Scientist: The target is a DUF4325 domain-containing protein from Chromatiaceae: MNPTPERQLVPLQHAAERHFFGMRHAAVPERERIEGFLSEGFEVVIDFAGAAVTQSFVDELVGRLILEQGPGVLQRLVFKNCTDDTRAILRFVAADRLDQYLKNNTH

The starting antibody Fv, numbered sequentially along each chain, is: VH: QVQLQQSGTELKKPGASVKISCKATGYDFKYDYLEWIKQRPGHGLEWIGEIDPEYGTANYNENFKGKATFTANTSSNTVYMQLSSLTSEDSAVYYCARPKDLSGLDYWGQGTLVTVSA VL: DIVMTQSQKFMSTSVGDRVSVTCKASQNVRYLVAWYQEKPGQSPKTLIYSVIFRHSGVPDRFTGSASGTDFTLTITNVQSEDLAEYFCQQIFYSPVTFGGGTKLEIK

Structure prediction before any mutation:
Amino acid sequence: MNPTPERQLVPLQHAAERHFFGMRHAAVPERERIEGFLSEGFEVVIDFAGAAVTQSFVDELVGRLILEQGPGVLQRLVFKNCTDDTRAILRFVAADRLDQYLKNNTH
Amino acid sequence: QVQLQQSGTELKKPGASVKISCKATGYDFKYDYLEWIKQRPGHGLEWIGEIDPEYGTANYNENFKGKATFTANTSSNTVYMQLSSLTSEDSAVYYCARPKDLSGLDYWGQGTLVTVSA
Amino acid sequence: DIVMTQSQKFMSTSVGDRVSVTCKASQNVRYLVAWYQEKPGQSPKTLIYSVIFRHSGVPDRFTGSASGTDFTLTITNVQSEDLAEYFCQQIFYSPVTFGGGTKLEIK
Repeated sequence: MNPTPERQLVPLQHAAERHFFGMRHAAVPERERIEGFLSEGFEVVIDFAGAAVTQSFVDELVGRLILEQGPGVLQRLVFKNCTDDTRAILRFVAADRLDQYLKNNTH
Repeated sequence: QVQLQQSGTELKKPGASVKISCKATGYDFKYDYLEWIKQRPGHGLEWIGEIDPEYGTANYNENFKGKATFTANTSSNTVYMQLSSLTSEDSAVYYCARPKDLSGLDYWGQGTLVTVSA
Repeated sequence: DIVMTQSQKFMSTSVGDRVSVTCKASQNVRYLVAWYQEKPGQSPKTLIYSVIFRHSGVPDRFTGSASGTDFTLTITNVQSEDLAEYFCQQIFYSPVTFGGGTKLEIK
């Protein structure tokens, strides 16, 4: 019997304000924070409130997690306060990286 | 342990309304959306929509706009779905469920049977 | 809306057999497909997510696969407790949509 994992909040608003000049680059510190919490056994809430995100930002933030850890990582993430555009980007990024993961790991 | 407990069976007449509850236990209620699913025999499952219980904000399937309304009471860890202007087409089992975005639903309530008959 | 078609409404099999439940998407939904099991008198439970990944506690006799827009849930060594209705779901397009279900009877 495993207890329900505790959750850590990662707000993106600060990163998004700096994002105008380096979208993919701005995602790296946030992804590293998420990875840290995941390695400690937490689930992570990623708060998109106030964040204007691009596909490249979301791919570096979440897409890389899927590719490197496998799609099971999605069971440990919550995407909160997403606009319709952000949800569409998340679905697109997840689909592409899942396809890549499966090609790399199902031979 | 995550658990979603729904209110009991409802018998209603056409034109009435009904309010179904879903109480969440075993996790931090405010961080997850909750979704509502309709099941009629022979018609499979239909997604009605979702609510963010922290803010009470909802997204509805277009087919259920005007039919379903979601609310939440964060102090009781409970979400509600109200169905208005009931017809026989609304007779179904209704589920609440917790989504994992991009991976489907991970926990389901036990279901609430709504029967609409004259 | 994306139509998920489970063309067989009923299937019958015997304990120990191998059975495949099929589901066809009306458009490319990538690999964002899940499978659910609904046993008589019980609520649905998640079996498979992302086409091939078993949810926690699901026996390895349940496997998933895909070819283009055709998705398959395969049950090997069928057990009497596998008597259920099985549903597919696509999660790539909004609104998310389910198949019509396939009832598996076991002799």

Colleague: All structures and outcomes here are computed predictions, not assay measurements.

Scientist: The first trial pairs heavy-chain Y55Q with light-chain F53L. What happens?

Colleague: Heavy-chain Tyr55 grazes target Lys80 and Asn81, while light-chain Phe53 rests against target Pro71, Tyr101 and Leu102. The pair ranks about level with the start, which stays as the reference, the design to beat. Glutamine skims Asn81, leucine keeps only Pro71, and heavy-chain Asp101 loses its salt bridge to target Arg87. The contacts don't explain why these losses cost so little.

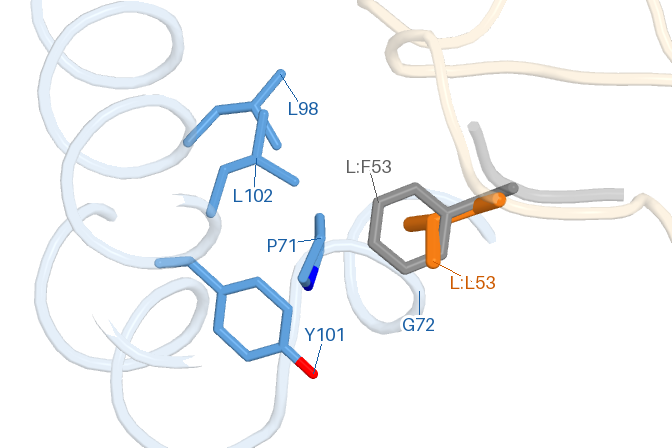
Light-chain F53L near target Pro71, Tyr101 and Leu102, with the old side chain gray, the new one orange and target residues blue. Here and below, any dashes link polar atoms that lie close in one sampled model; the text goes by what most predictions agree on, which may be fewer bonds.

Scientist: What about heavy-chain K100N?

Colleague: Lys100, in CDR-H3, forms a salt bridge with target Glu43 and lies against Gln75, close to the similarly charged Arg7. This swap ranks worse. Asparagine hydrogen-bonds to the target backbone at Leu74 and Leu77, which apparently cannot replace lysine's reach and charge.

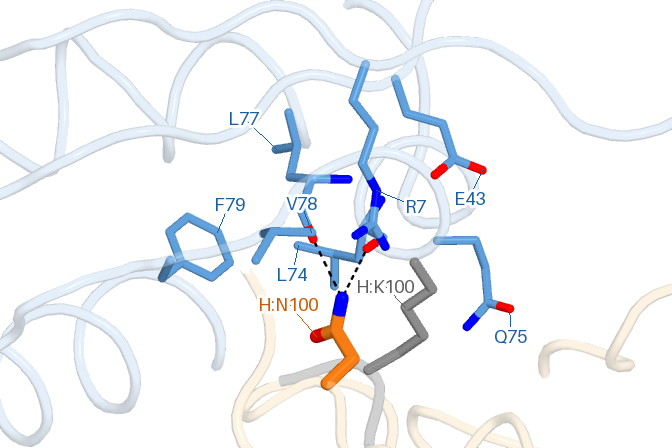
Heavy-chain K100N with target Arg7, Glu43, Leu74, Gln75 and Leu77.

Scientist: And light-chain S94N?

Colleague: Ser94, in CDR-L3, only brushes target Arg91. The ranking hardly moves. Asparagine makes the same marginal contact, so neither small polar side chain seems to contribute much.

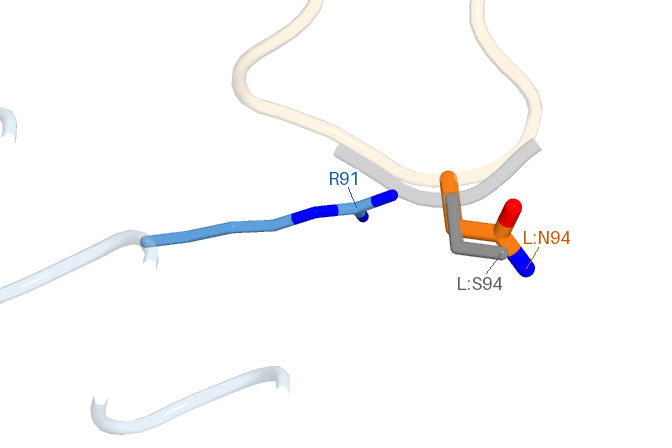
Light-chain S94N beside target Arg91.

Scientist: How does heavy-chain G26R fare with light-chain Y49P?

Colleague: Heavy-chain Gly26 makes a backbone hydrogen bond to target Thr4, and light-chain Tyr49, a framework residue, covers target Gly72 and Gln75. Together they rank worse. Arginine loses the hydrogen bond, and proline retains only Gln75. Despite gains elsewhere, light-chain Ser50 and Phe53 release target Leu98 and Leu102, respectively. Proline may distort the approach to CDR-L2, but replacing the flexible glycine could also be responsible.

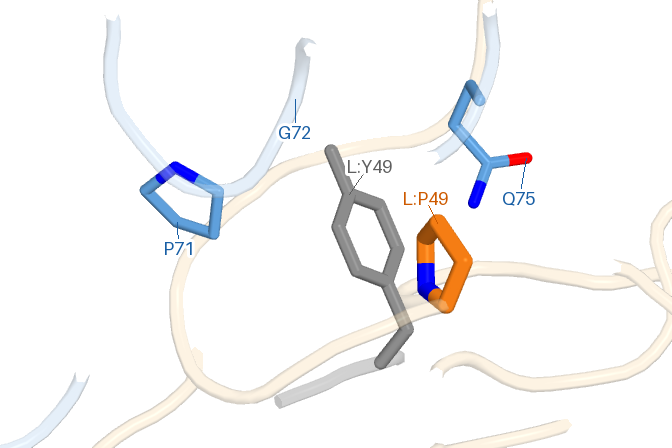
Light-chain Y49P near target Pro71, Gly72 and Gln75.

Scientist: What comes of light-chain Y49L/F92Y?

Colleague: Tyr49 again starts against target Gly72 and Gln75, while light-chain Phe92 meets target Arg91, Phe92 and Ala95. The result is roughly a tie. Leucine scarcely reaches Gln75, the new tyrosine keeps Arg91 and Ala95, and neighbouring contacts shift both ways. An aromatic ring at light-chain position 49 therefore looks dispensable.

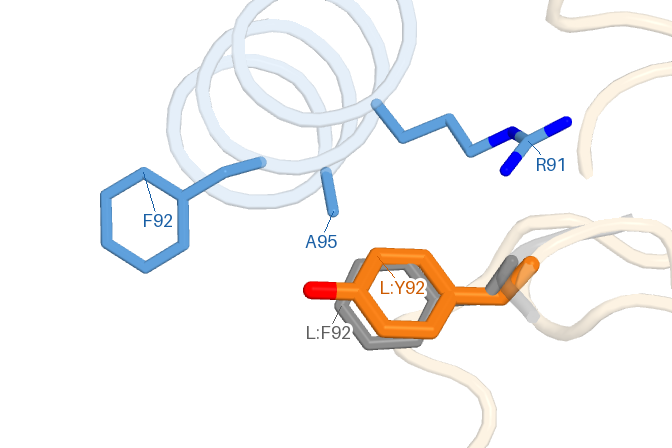
Light-chain F92Y with target Arg91, Phe92 and Ala95.

Scientist: What does heavy-chain S103T do?

Colleague: Ser103, in CDR-H3, hydrogen-bonds to target Gln75. The swap ranks better and becomes the reference. Threonine preserves that bond and adds packing against target Leu74, probably because its extra methyl group reaches the nonpolar side chain. Meanwhile, target Arg87 trades its salt bridge with heavy-chain Asp101 for a hydrogen bond with heavy-chain Tyr33.

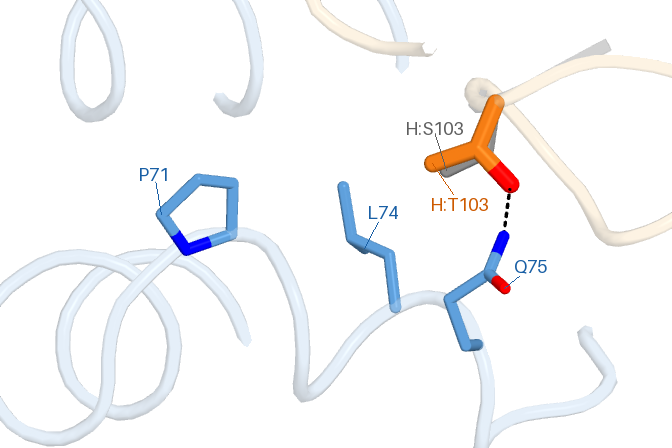
Heavy-chain S103T near target Pro71, Leu74 and Gln75.

Scientist: With Thr103 carried forward, how about heavy-chain K100Y?

Colleague: Lys100 still pairs with target Glu43 near Arg7, and it both touches Gln75 and bonds to its backbone. Tyrosine ranks worse. It hydrogen-bonds to Arg7 and Glu43 and stays against Gln75, but the salt bridge and backbone bond disappear. With asparagine also falling behind, a positive charge seems useful in this setting despite the nearby arginine.

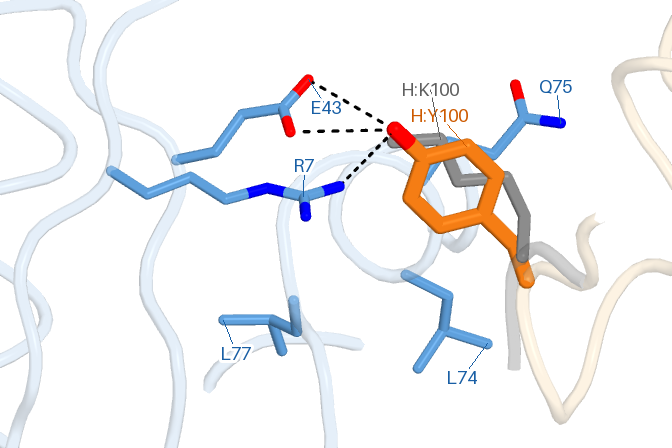
Heavy-chain K100Y with target Arg7, Glu43 and Gln75.

Scientist: And heavy-chain Y31H/D101E?

Colleague: Tyr31, in CDR-H1, leans on target Val45. Asp101, in CDR-H3, lies against target Phe79 and bonds to its backbone. This trial ranks much like the reference. Histidine keeps Val45, while glutamate stays on Phe79 without the backbone bond and forms a salt bridge to target Arg87. Heavy-chain Tyr33 loses its bond to that arginine, so the changes may cancel.

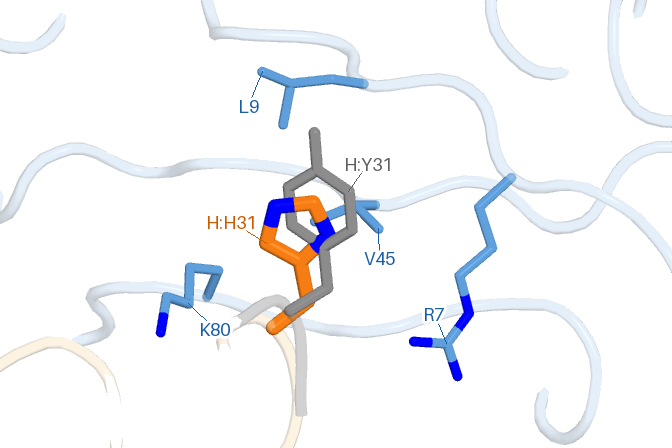
Heavy-chain Y31H near target Arg7, Leu9, Val45 and Lys80.

Scientist: What if the swap is heavy-chain Y31P?

Colleague: That removes the ring resting on target Val45, and the ranking is essentially unchanged. Proline only grazes target Lys80, suggesting that the Val45 contact matters little.

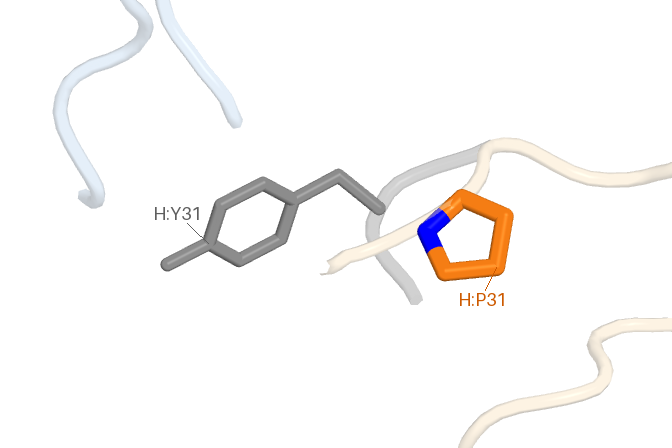
Heavy-chain Y31P, with the old binder laid onto the new pose and no target residue close enough to draw.

Scientist: How does light-chain L32M/F92L compare?

Colleague: Leu32, in CDR-L1, touches target Ala95, and light-chain Phe92 touches target Arg91 and Ala95. It comes out about even, so neither swap is kept. Methionine spans target Ala94 and Ala95, and leucine meets target Arg91 and Phe92. Heavy-chain Leu102 gains target Phe79 and Leu90, and heavy-chain Asp101 regains its salt bridge, while the bond to target Thr4 goes. Extra contacts alone evidently need not lift a design.

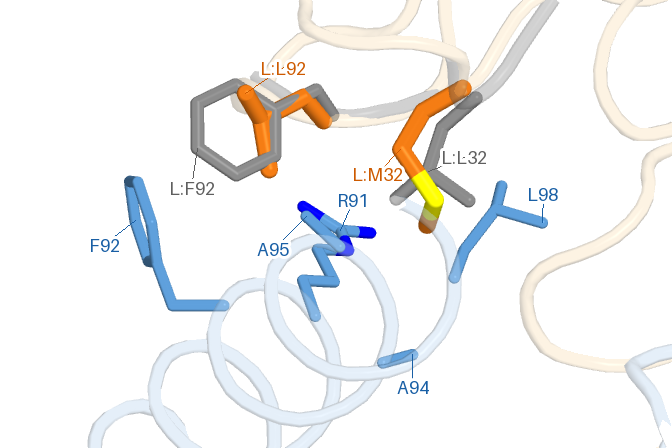
Light-chain L32M/F92L with target Arg91, Phe92, Ala94 and Ala95.

Scientist: What about heavy-chain Y31D with light-chain H55R?

Colleague: Heavy-chain Tyr31 sits on target Val45, and light-chain His55 just reaches target Gln75. There is no appreciable change in rank. Aspartate contacts target Arg7 and Val45, while arginine remains at the fringe of Gln75. Neither new charge forms a salt bridge, which may be why.

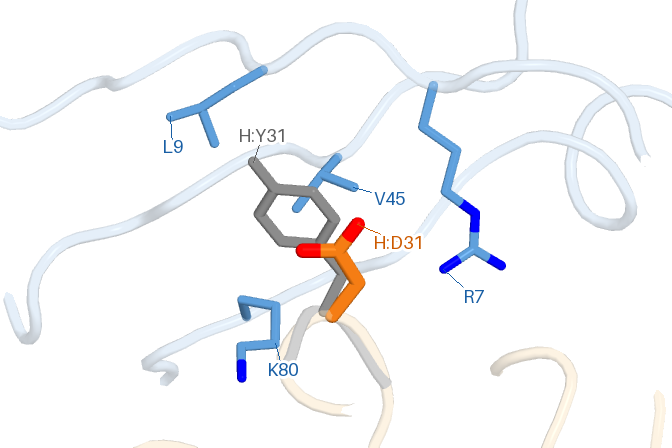
Heavy-chain Y31D near target Arg7 and Val45.

Scientist: And heavy-chain D101L with light-chain F92L?

Colleague: Heavy-chain Asp101 has its packing and backbone bond at target Phe79, and light-chain Phe92 lies along target Arg91 and Ala95. This combination ranks better, and both swaps enter the reference. Heavy-chain Leu101 nestles against target Phe79, Arg87 and Leu90, its neighbour Leu102 adds target Phe79, Leu90 and Ala94, and light-chain Leu92 meets target Arg91 and Phe92. Hydrogen bonds to target Thr4 and Arg87 go, as does heavy-chain Lys100's salt bridge.

Leucine plausibly suits this largely nonpolar patch better than a carboxylate, which is costly to bury. The earlier tie involving light-chain F92L points toward heavy-chain D101L, but neither swap is tested alone.

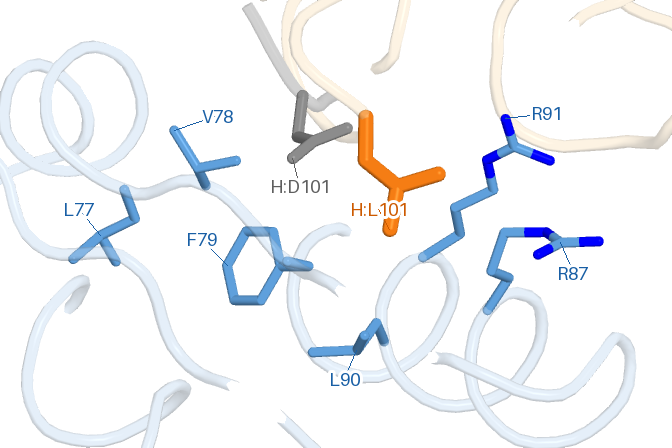
Heavy-chain D101L with target Phe79, Arg87 and Leu90.

Scientist: From that reference, what does heavy-chain D32Q do?

Colleague: Asp32, in CDR-H1, forms a salt bridge with target Arg7. The design holds about the same rank. Glutamine hydrogen-bonds to target Glu43 instead, and heavy-chain Glu50 loses its bridge to target Arg87. Heavy-chain Arg98 and Lys100 no longer crowd Arg7, so reduced repulsion may offset the losses.

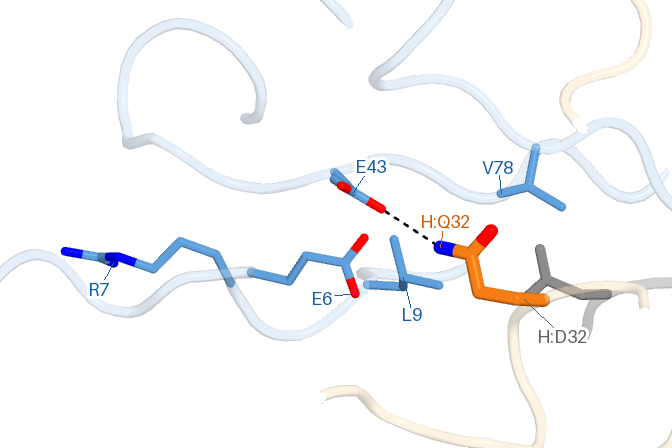
Heavy-chain D32Q near target Arg7 and Glu43.

Scientist: How about heavy-chain Y31A/Y55F?

Colleague: Tyr31 now contacts target Val45 and Lys80, while Tyr55, in CDR-H2, skims Lys80 and Asn81. The pair ranks alongside the reference. Alanine makes only glancing contacts, phenylalanine behaves like the tyrosine it replaces, and heavy-chain Tyr33 settles against Lys80. Both the ring at 31 and the hydroxyl at 55 appear optional.

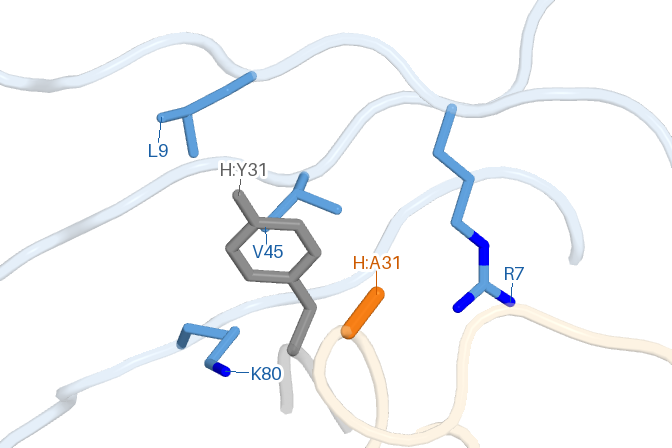
Heavy-chain Y31A with target Val45 and Lys80.

Scientist: And heavy-chain Y33R?

Colleague: Tyr33, in CDR-H1, lightly touches target Phe79, Asn81 and Arg87. Arginine ranks neither noticeably better nor worse. It puts a positive charge near Arg87, and the contacts don't show why that is tolerated.

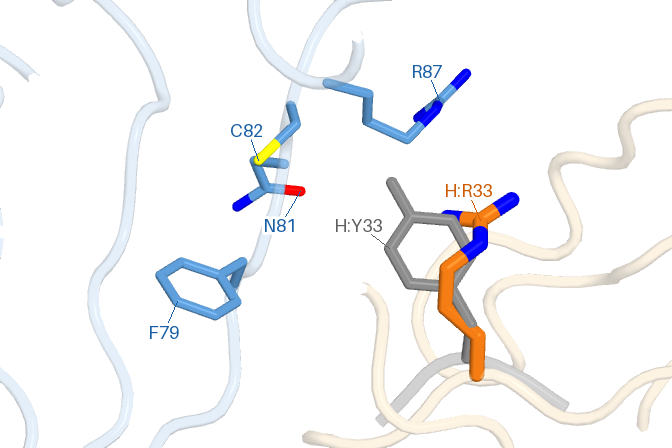
Heavy-chain Y33R near target Phe79, Asn81 and Arg87.

Scientist: Which design is best overall?

Colleague: The one carrying heavy-chain D101L/S103T and light-chain F92L. It ranks far better than the start, and its interface is predicted with confidence. Its sequence is: VH: QVQLQQSGTELKKPGASVKISCKATGYDFKYDYLEWIKQRPGHGLEWIGEIDPEYGTANYNENFKGKATFTANTSSNTVYMQLSSLTSEDSAVYYCARPKLLTGLDYWGQGTLVTVSA VL: DIVMTQSQKFMSTSVGDRVSVTCKASQNVRYLVAWYQEKPGQSPKTLIYSVIFRHSGVPDRFTGSASGTDFTLTITNVQSEDLAEYFCQQILYSPVTFGGGTKLEIK

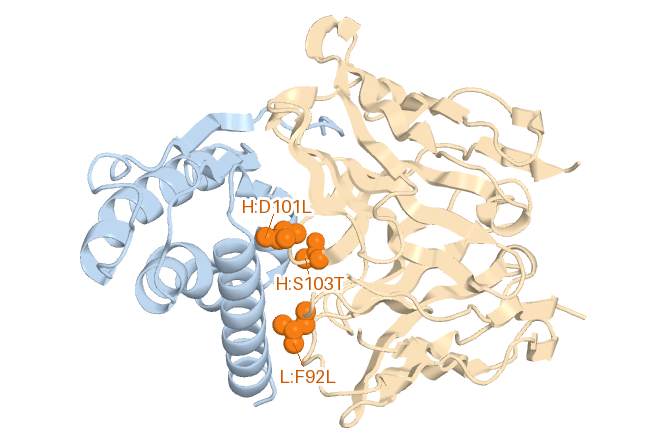
The final complex, with the target pale blue, the binder pale orange and side chains that differ from the start as orange spheres.

Scientist: So what does this target want from a binder?

Colleague: The predictions favor a CDR-H3 that presents nonpolar surface to target Leu74, Phe79, Leu90 and Ala94, through leucines at heavy-chain 101 and 102 and threonine at 103. Only the threonine's benefit is isolated. Light-chain Leu92 accompanies them against target Arg91 and Phe92, while light-chain Tyr31, Ile52 and Phe53 cover the helix around target Leu98 and Leu102.

Salt bridges complete the modelled interface: heavy-chain Glu50 to target Arg87, heavy-chain Asp52 and Glu54 to target Lys80, and light-chain Arg30 to target Asp96 and Asp99, though none of these binder residues is swapped. Heavy-chain positions 31, 32, 33 and 55 and light-chain 94 accept the alternatives tried without gain.

The predictions also favor keeping lysine at heavy-chain 100 over asparagine or tyrosine, although both comparisons precede the loss of its salt bridge, and avoiding the combination of heavy-chain Arg26 with light-chain Pro49.